Designing a minibinder for a YCII-related protein

How can a small protein cover greasy side chains without stranding the charges beside them? That is the problem posed by this site on the YCII-related domain-containing protein of Smittium culicis. A helix carries isoleucine and methionine among acidic and basic residues, next to a strand and serine-rich loops.

The target sequence: MENSSQSVLANDKFYHVTIKDYTDSECIDRRMKVREPHLKELNMLIEKKTIVFAGALIGKSSSSNTNIMVGSAIVVRADNEANARKILENDQFAKNDVWDMSTFEISEIKPVLN

The starting binder: SIERFYEIFRYAKENVESLSGEARIEILKEIIEAFEEELESEEVSFEDEAILYQMLDQVRERLEEAEKQ

The predicted pose of the binder on its target:
């Protein structure tokens, strides 16, 4: 791998986003309803390099002290913060109240170069 | 499959309250054991593992409620 910066990133920025899931008892039902189109659309965005990282935020259940998914961490490639937000607002999880968009947090990040 | 475990989860959510206290506790425990066995499977994807844990957490809450009555 080259130690220099990658030219493919010349004008785009990277945004680290965290979003929590809704915690009501029906959220699982909403998630299952849109699971397949969400995964398909997410994989397409990953293939296009619009999303460069996606992962589950892990928390502890207060009732069972086991690991549970409490949300998502996502890195979006976009030219500005507003466009990064729009990309995630179009996700099936945002549209179907799986993600609690009021918990949306976003920070610009830069790749680490060696 | 994740769909089968979702059907079991829905049964626990919708139908278990019609059972007597002891029968309800016994069925909830059996359901929890089934989820735990699936989560130990090497064939569970990361995304499905997360969903299974969310379902299991809610079933465990229902067991805890049943045991307090």
């Amino acid at each position: 791998m080259e130690n220099s910066s990658q030219s493919v990133l010349a004008n785009d920025k990277f945004y680290h986003v965290t979003i929590k899931d809704y915690t009501d008892s029906e959220c699982i039902d909403r998630r299952m309803k849109v699971r397949e189109p969400h995964l398909k659309e997410l994989n397409m965005l990953i293939e296009k390099k619009t999303i460069v990282f996606a992962g589950a935020l892990i928390g502890k259940s207060s009732s069972s002290n086991t690991n549970i998914m409490v949300g998502s961490a996502i890195v979006v490639r976009a030219d500005n913060e507003a466009n990064a937000r729009k990309i995630l607002e179009n996700d099936q999880f945002a549209k179907n109240d799986v993600w609690d968009m009021s918990t949306f947090e976003i920070s610009e990040i830069k790749p680490v170069l060696n | 499959s994740i769909e089968r475990f979702y059907e079991i989860f829905r049964y626990a959510k919708e139908n278990v309250e019609s059972l007597s206290g002891e029968a309800r506790i016994e069925i909830l425990k059996e359901i929890i054991e089934a989820f735990e066995e699936e989560l130990e499977s090497e064939e569970v994807s990361f995304e499905d593992e997360a969903i299974l844990y969310q379902m299991l957490d809610q079933v465990r809450e229902r067991l805890e409620e049943a045991e307090k009555q």

The 69-residue binder meets the target through helices 1 and 3. Every structure and every verdict on binding here is computed, not measured. Each round mutates the best design so far, called the parent sequence, and is compared with it.

1. Would R60S, which removes a helix 3 arginine that hydrogen-bonds to and rests against the target's Thr66, outcompete the parent sequence? Plausibly not; the predictions are evenly matched. Ser60 makes no lasting contact, so the link to this loop seems dispensable. The mutation is not kept.

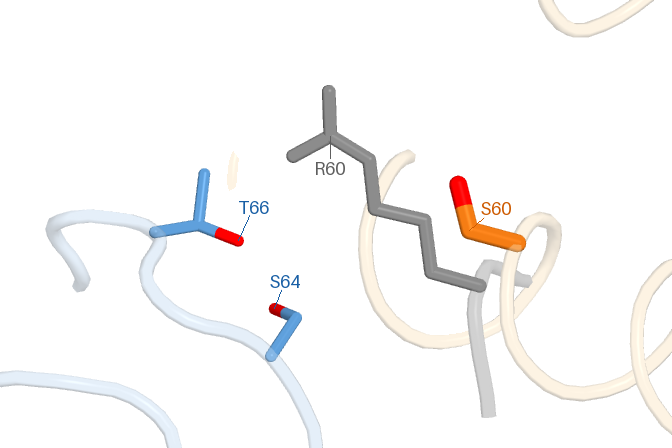
R60S near the target's Ser64 and Thr66, with the old side chain gray, the new one orange and target residues blue. Here and below, any dashes link polar atoms that lie close in one sampled model; the description keeps to bonds found in a majority of the models.

2. What follows from M55Y, where the helix 3 methionine lies against the target's Ile28? Predicted binding is greatly reduced, and the model finds no reliable way to dock the variant. A flexible methionine can mould itself around a branched neighbour, whereas a rigid, bulky phenol ring probably cannot fit this space.

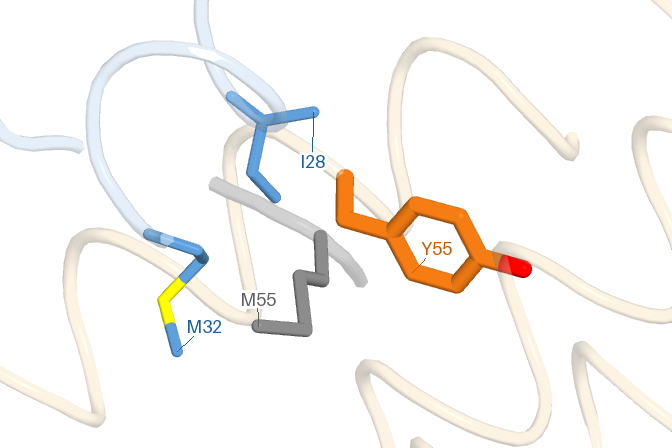
M55Y with the target's Ile28 and Met32.

3. Might F9D+E47A be expected to bind more poorly, given that the binder's Phe9 covers the target's Ile28, while its Glu47 pairs with Arg31 and touches Leu39? Yes, far poorer binding is predicted, with no trustworthy complex. Putting a charge beside Ile28 and deleting a salt bridge could each be costly, but their effects cannot be separated.

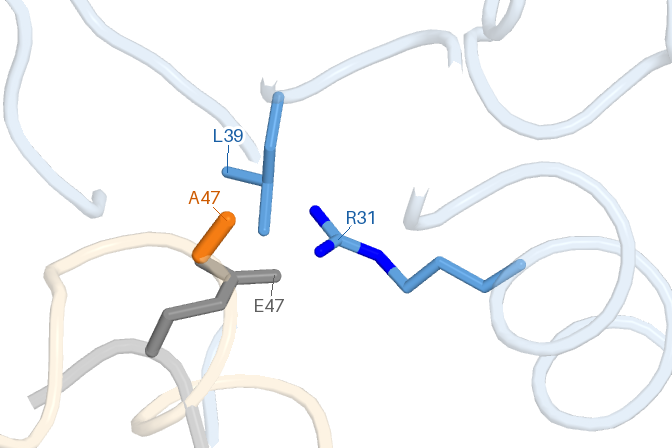
E47A with the target's Arg31 and Leu39.

4. Would F9W+R60K, changing the ring on the target's Ile28 and the arginine at its Thr66, beat the parent sequence? Probably not; they are modelled as about equal. Trp9 keeps the Ile28 contact and reaches Asp29, while Lys60 has no stable partner. Position 9 apparently has room for a larger aromatic ring, but the pair is not adopted.

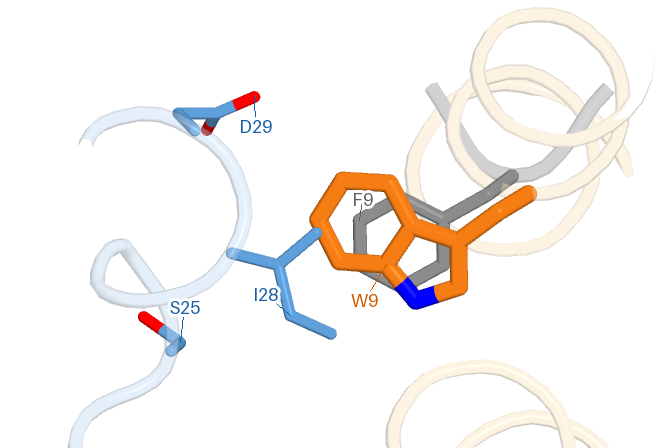
F9W with the target's Ser25, Ile28 and Asp29.

5. What does E3Q do, replacing a helix 1 glutamate that sits near the like charge of the target's Glu36? Predicted binding is essentially unaltered. Gln3 only grazes the target's Met32. Removing a repulsion sounds useful, but water may already screen this one.

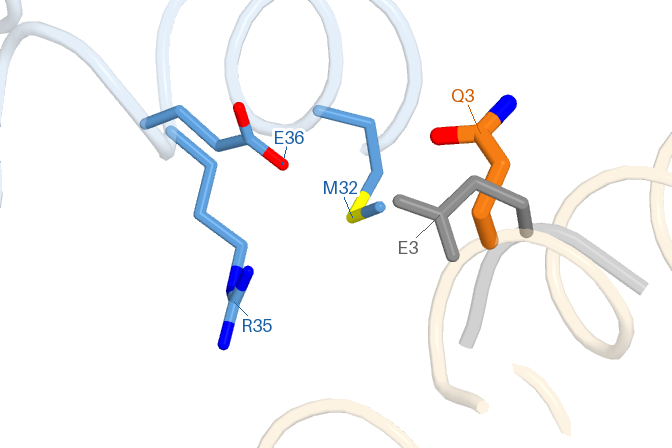
E3Q with the target's Met32, Arg35 and Glu36.

6. Might E61K, reversing a helix 3 charge that has no regular target partner, be expected to weaken binding? No; predicted binding is similar. Lys61 finds no partner either, which suggests that the target scarcely senses this charge.

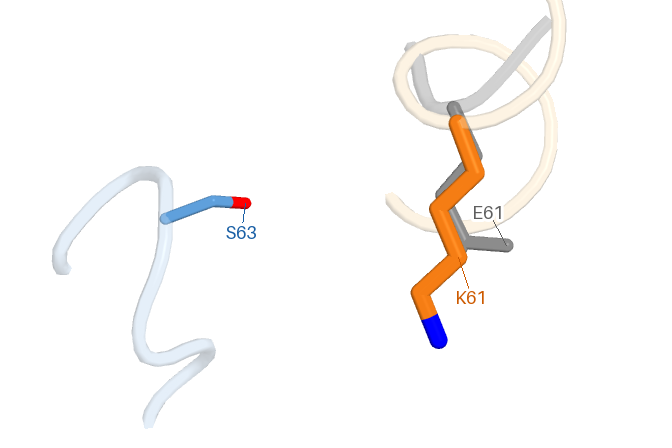
E61K with the target's Ser63.

7. Would E3N, putting a shorter amide in place of the glutamate near the target's Glu36, outdo the parent sequence? Plausibly not; the two look level in the model. Asn3 just brushes the target's Met32. With two neutral replacements making no clear difference, the repulsion appears unimportant, and Glu3 stays.

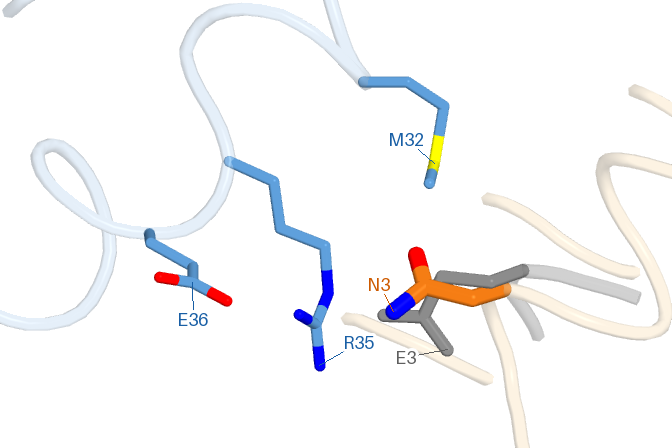
E3N with the target's Met32, Arg35 and Glu36.

8. What is the consequence of K13L+M55H, when the binder's Lys13 forms salt bridges with the target's Glu26 and Asp29, and its Met55 rests on Ile28? Predicted binding falls steeply, and no dependable docking emerges. Histidine, like tyrosine, may be too rigid and polar for position 55, although the lost lysine charge could be responsible as well.

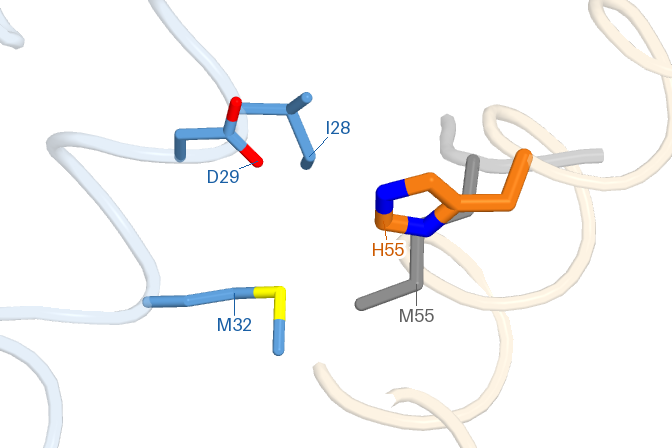
M55H with the target's Ile28, Asp29 and Met32.

9. Might D57Q+Q58R be predicted to bind less well, when the binder's Asp57 hydrogen-bonds to the target's Ser61 and touches Ile68, and its Gln58 lies on Ser25 and Ile28? Yes, poorer binding is expected. Gln57 keeps only the Ile68 contact, and Arg58 trades its packing for a hydrogen bond to the target's Thr23 backbone. That bond, and another from the binder's Glu64 to the target's Ser63, seem not to repay the losses.

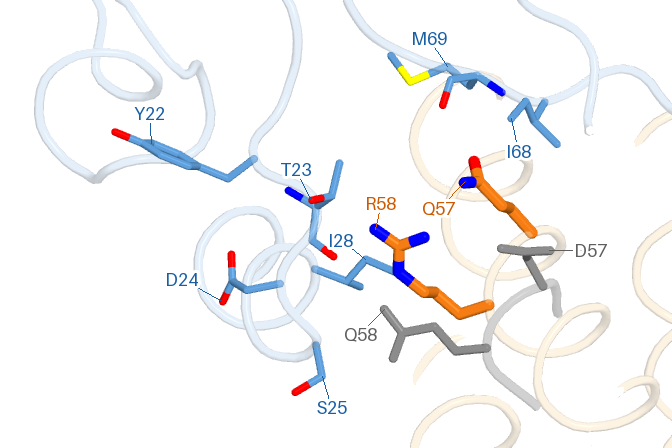
D57Q+Q58R with target residues including Thr23, Ser25, Ile28 and Ile68.

10. Would I51V, trimming a helix 3 side chain that sits against the target's Arg31 and Met32, win over the parent sequence? Probably not; the predictions are about even. Val51 hardly reaches either residue, so snug contact here may be less important than it looks. Ile51 is retained.

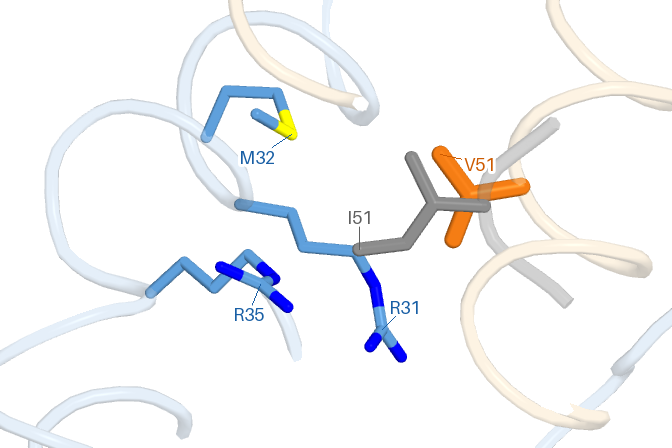
I51V with the target's Arg31, Met32 and Arg35.

11. What comes of Y6L+D48T, where the binder's Tyr6 hydrogen-bonds to the target's Asp29 and covers Asp29 and Met32, and its Asp48 pairs with Arg35? Predicted binding is reduced. Leu6 holds only Met32, and Thr48 loses touch with the target. The binder's Glu47 picks up Arg35, but this apparently cannot offset two lost polar links, either of which may matter.

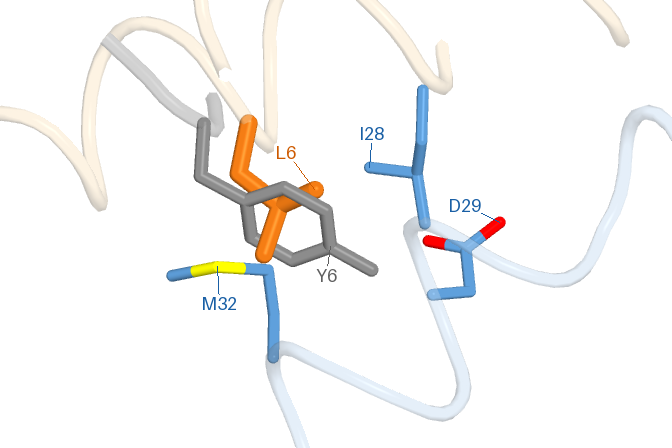
Y6L with the target's Ile28, Asp29 and Met32.

12. Might K13R+D48E, changing the lysine paired with the target's Glu26 and Asp29 and the aspartate paired with its Arg35, be expected to bind more poorly? No; it is predicted to bind better, and it becomes the parent sequence. Arg13 bridges to Asp29 alone, while Glu48 keeps Arg35, which the binder's Glu47 now also engages. Longer side chains of the same charge may meet their partners more comfortably, though neither mutation can be credited individually.

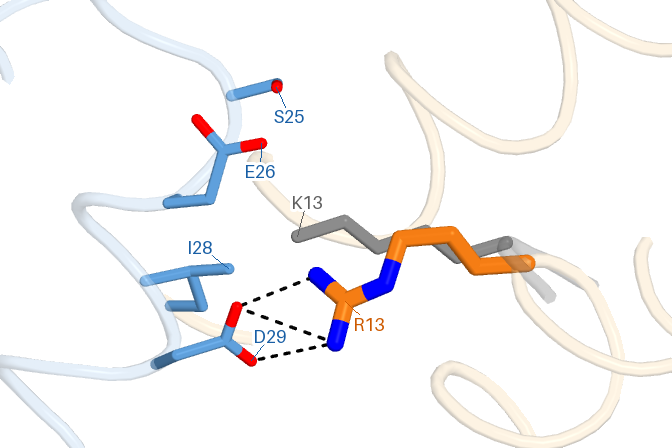
K13R with the target's Ser25, Glu26, Ile28 and Asp29.

13. Would F46H+Q58A outcompete the parent sequence, in which Phe46 skims the target's Ala56 and Ile58, and Gln58 rests on the target's Ser25 and hydrogen-bonds to its backbone? No, it is predicted to lose. Neither new residue holds on to the target. Alanine cannot supply the glutamine's hydrogen bond, a likely cost, but the more polar ring at position 46 may contribute.

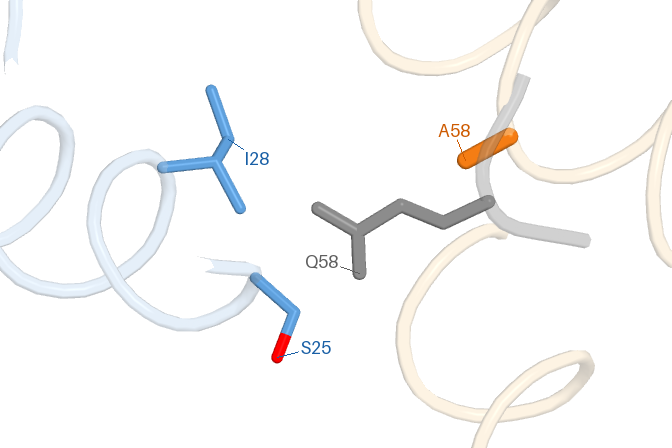
Q58A with the target's Ser25 and Ile28.

14. What is the effect of Y53E, replacing a helix 3 tyrosine that leans on the target's Thr66? Predicted binding is enhanced, and this variant is carried forward as the parent sequence. Glu53 only grazes the target's Asn67 and Ile68, so its own contacts do not explain the gain. Elsewhere, the binder's Tyr6 and Gln54 meet Ile28, and its Met55 meets Met32 as Ile51 leaves it. Removing the ring may let the binder settle differently.

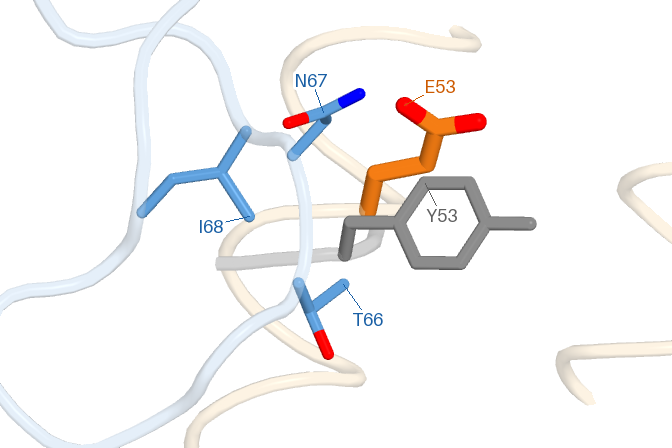
Y53E with the target's Thr66, Asn67 and Ile68.

15. Might Q54V weaken predicted binding, since this helix 3 glutamine touches the target's Ile28 and Met69 and hydrogen-bonds to the Met69 backbone? No; binding is expected to be similar. Val54 keeps just the packing on Met69, suggesting that the hydrogen bond is optional if a nonpolar contact remains. The parent sequence keeps Gln54.

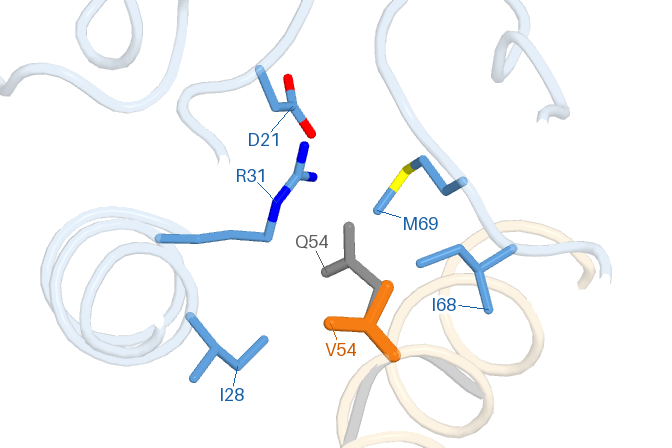
Q54V with target residues including Ile28, Ile68 and Met69.

16. Would E48D+Q58L surpass the parent sequence, whose Glu48 pairs with the target's Arg35 and whose Gln58 touches Ile28 and hydrogen-bonds to the Ser25 backbone? No, it is predicted to lose by a wide margin. Asp48 still reaches Arg35, but the binder's Glu47 no longer does, and Leu58 makes only glancing contact with Ser25 and Ile28. The loss may come from the shorter acid, the missing amide or both.

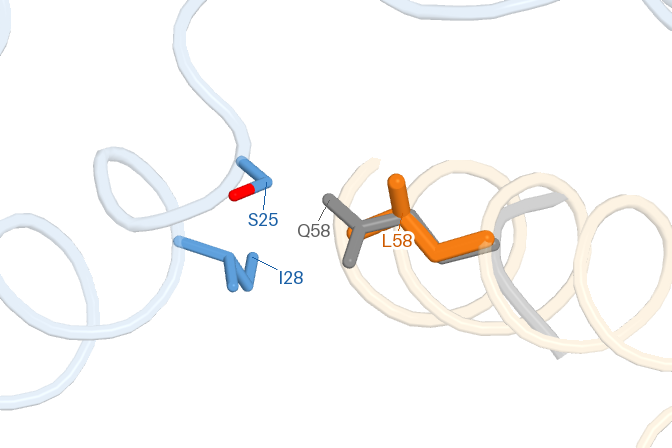
Q58L with the target's Ser25 and Ile28.

17. What does E61K do now that the binder's Glu61 lies against the target's Ser63? Predicted binding is again about unchanged. Lys61 makes the same contact, as might be expected beside an uncharged serine. The binder's Met55 parts from the target's Met32 at no evident cost, so that contact is unlikely to explain round 14 on its own.

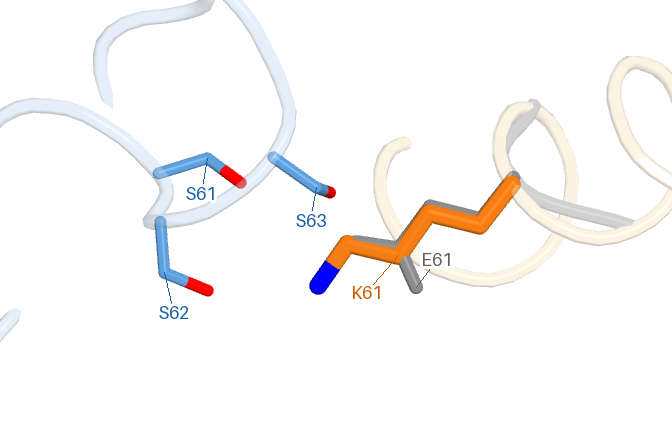
E61K with the target's Ser61, Ser62 and Ser63.

18. Might Y6W+E48W be predicted to bind more poorly, when the binder's Tyr6 spans the target's Ile28, Asp29 and Met32, hydrogen-bonding to Asp29, and its Glu48 pairs with Arg35? Yes, much poorer binding is expected. Trp6 preserves the hydrogen bond and most of the packing, though not on Ile28, while Trp48 makes no lasting contact. The lost salt bridge is the more obvious suspect, but the bulkier ring at position 6 cannot be cleared.

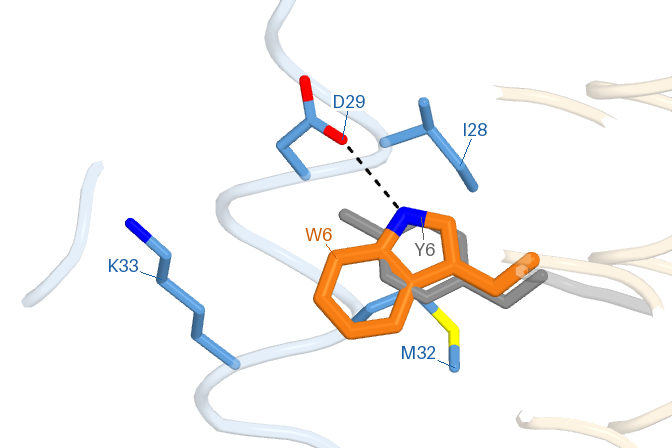
Y6W with the target's Ile28, Asp29, Met32 and Lys33.

19. Would F5Y, adding a hydroxyl to a helix 1 ring that has no regular target contact, outcompete the parent sequence? Plausibly not; the predictions are evenly matched. Tyr5 also stays clear of the target, so the hydroxyl presumably has nothing there to engage. It is not kept.

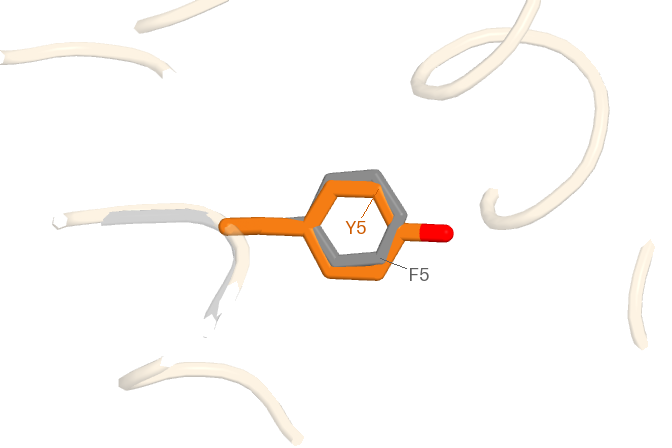
F5Y, with no target residue near enough to be drawn.

The best design overall comes from round 14 and carries K13R+D48E+Y53E. It is predicted to bind far better than the starting binder, with a confidently modelled interface.

Its sequence: SIERFYEIFRYARENVESLSGEARIEILKEIIEAFEEELESEEVSFEEEAILEQMLDQVRERLEEAEKQ

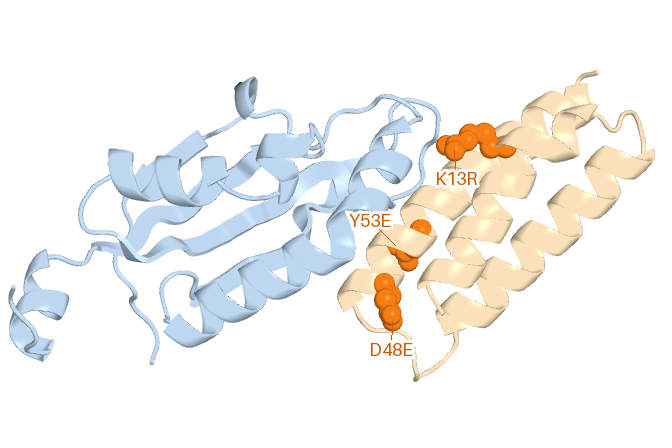
The whole final complex, with the target pale blue, the binder pale orange and side chains that differ from the start as orange spheres.

So what does this target want from a binder? The predictions favor nonpolar cover for its Ile28 and Met32, supplied by the binder's Ile2, Tyr6, Phe9 and Met55. Position 55 appears to need a flexible, nonpolar side chain, whereas position 9 accepts either phenylalanine or tryptophan. Around this patch they favor matched polar partners: Arg13 and the Tyr6 hydroxyl for the target's Asp29, Glu47 and Glu48 for its Arg35, and Gln58 for its Ser25 backbone. Along the target's strand and loop, the binder's Ala50 and Gln54 rest on Met69, and its Asp57 hydrogen-bonds to Ser61 and Ser64. Glutamate is preferred to tyrosine at binder position 53, while positions 3, 5, 51, 54, 60 and 61 tolerate the replacements tried.

The predictions argue most directly against a bulky ring at position 55. They also discourage removing the acid at 47 or 48, putting an acid at 9, dropping the positive charge at 13, and replacing Tyr6 or Gln58, although each of these warnings rests on paired mutations.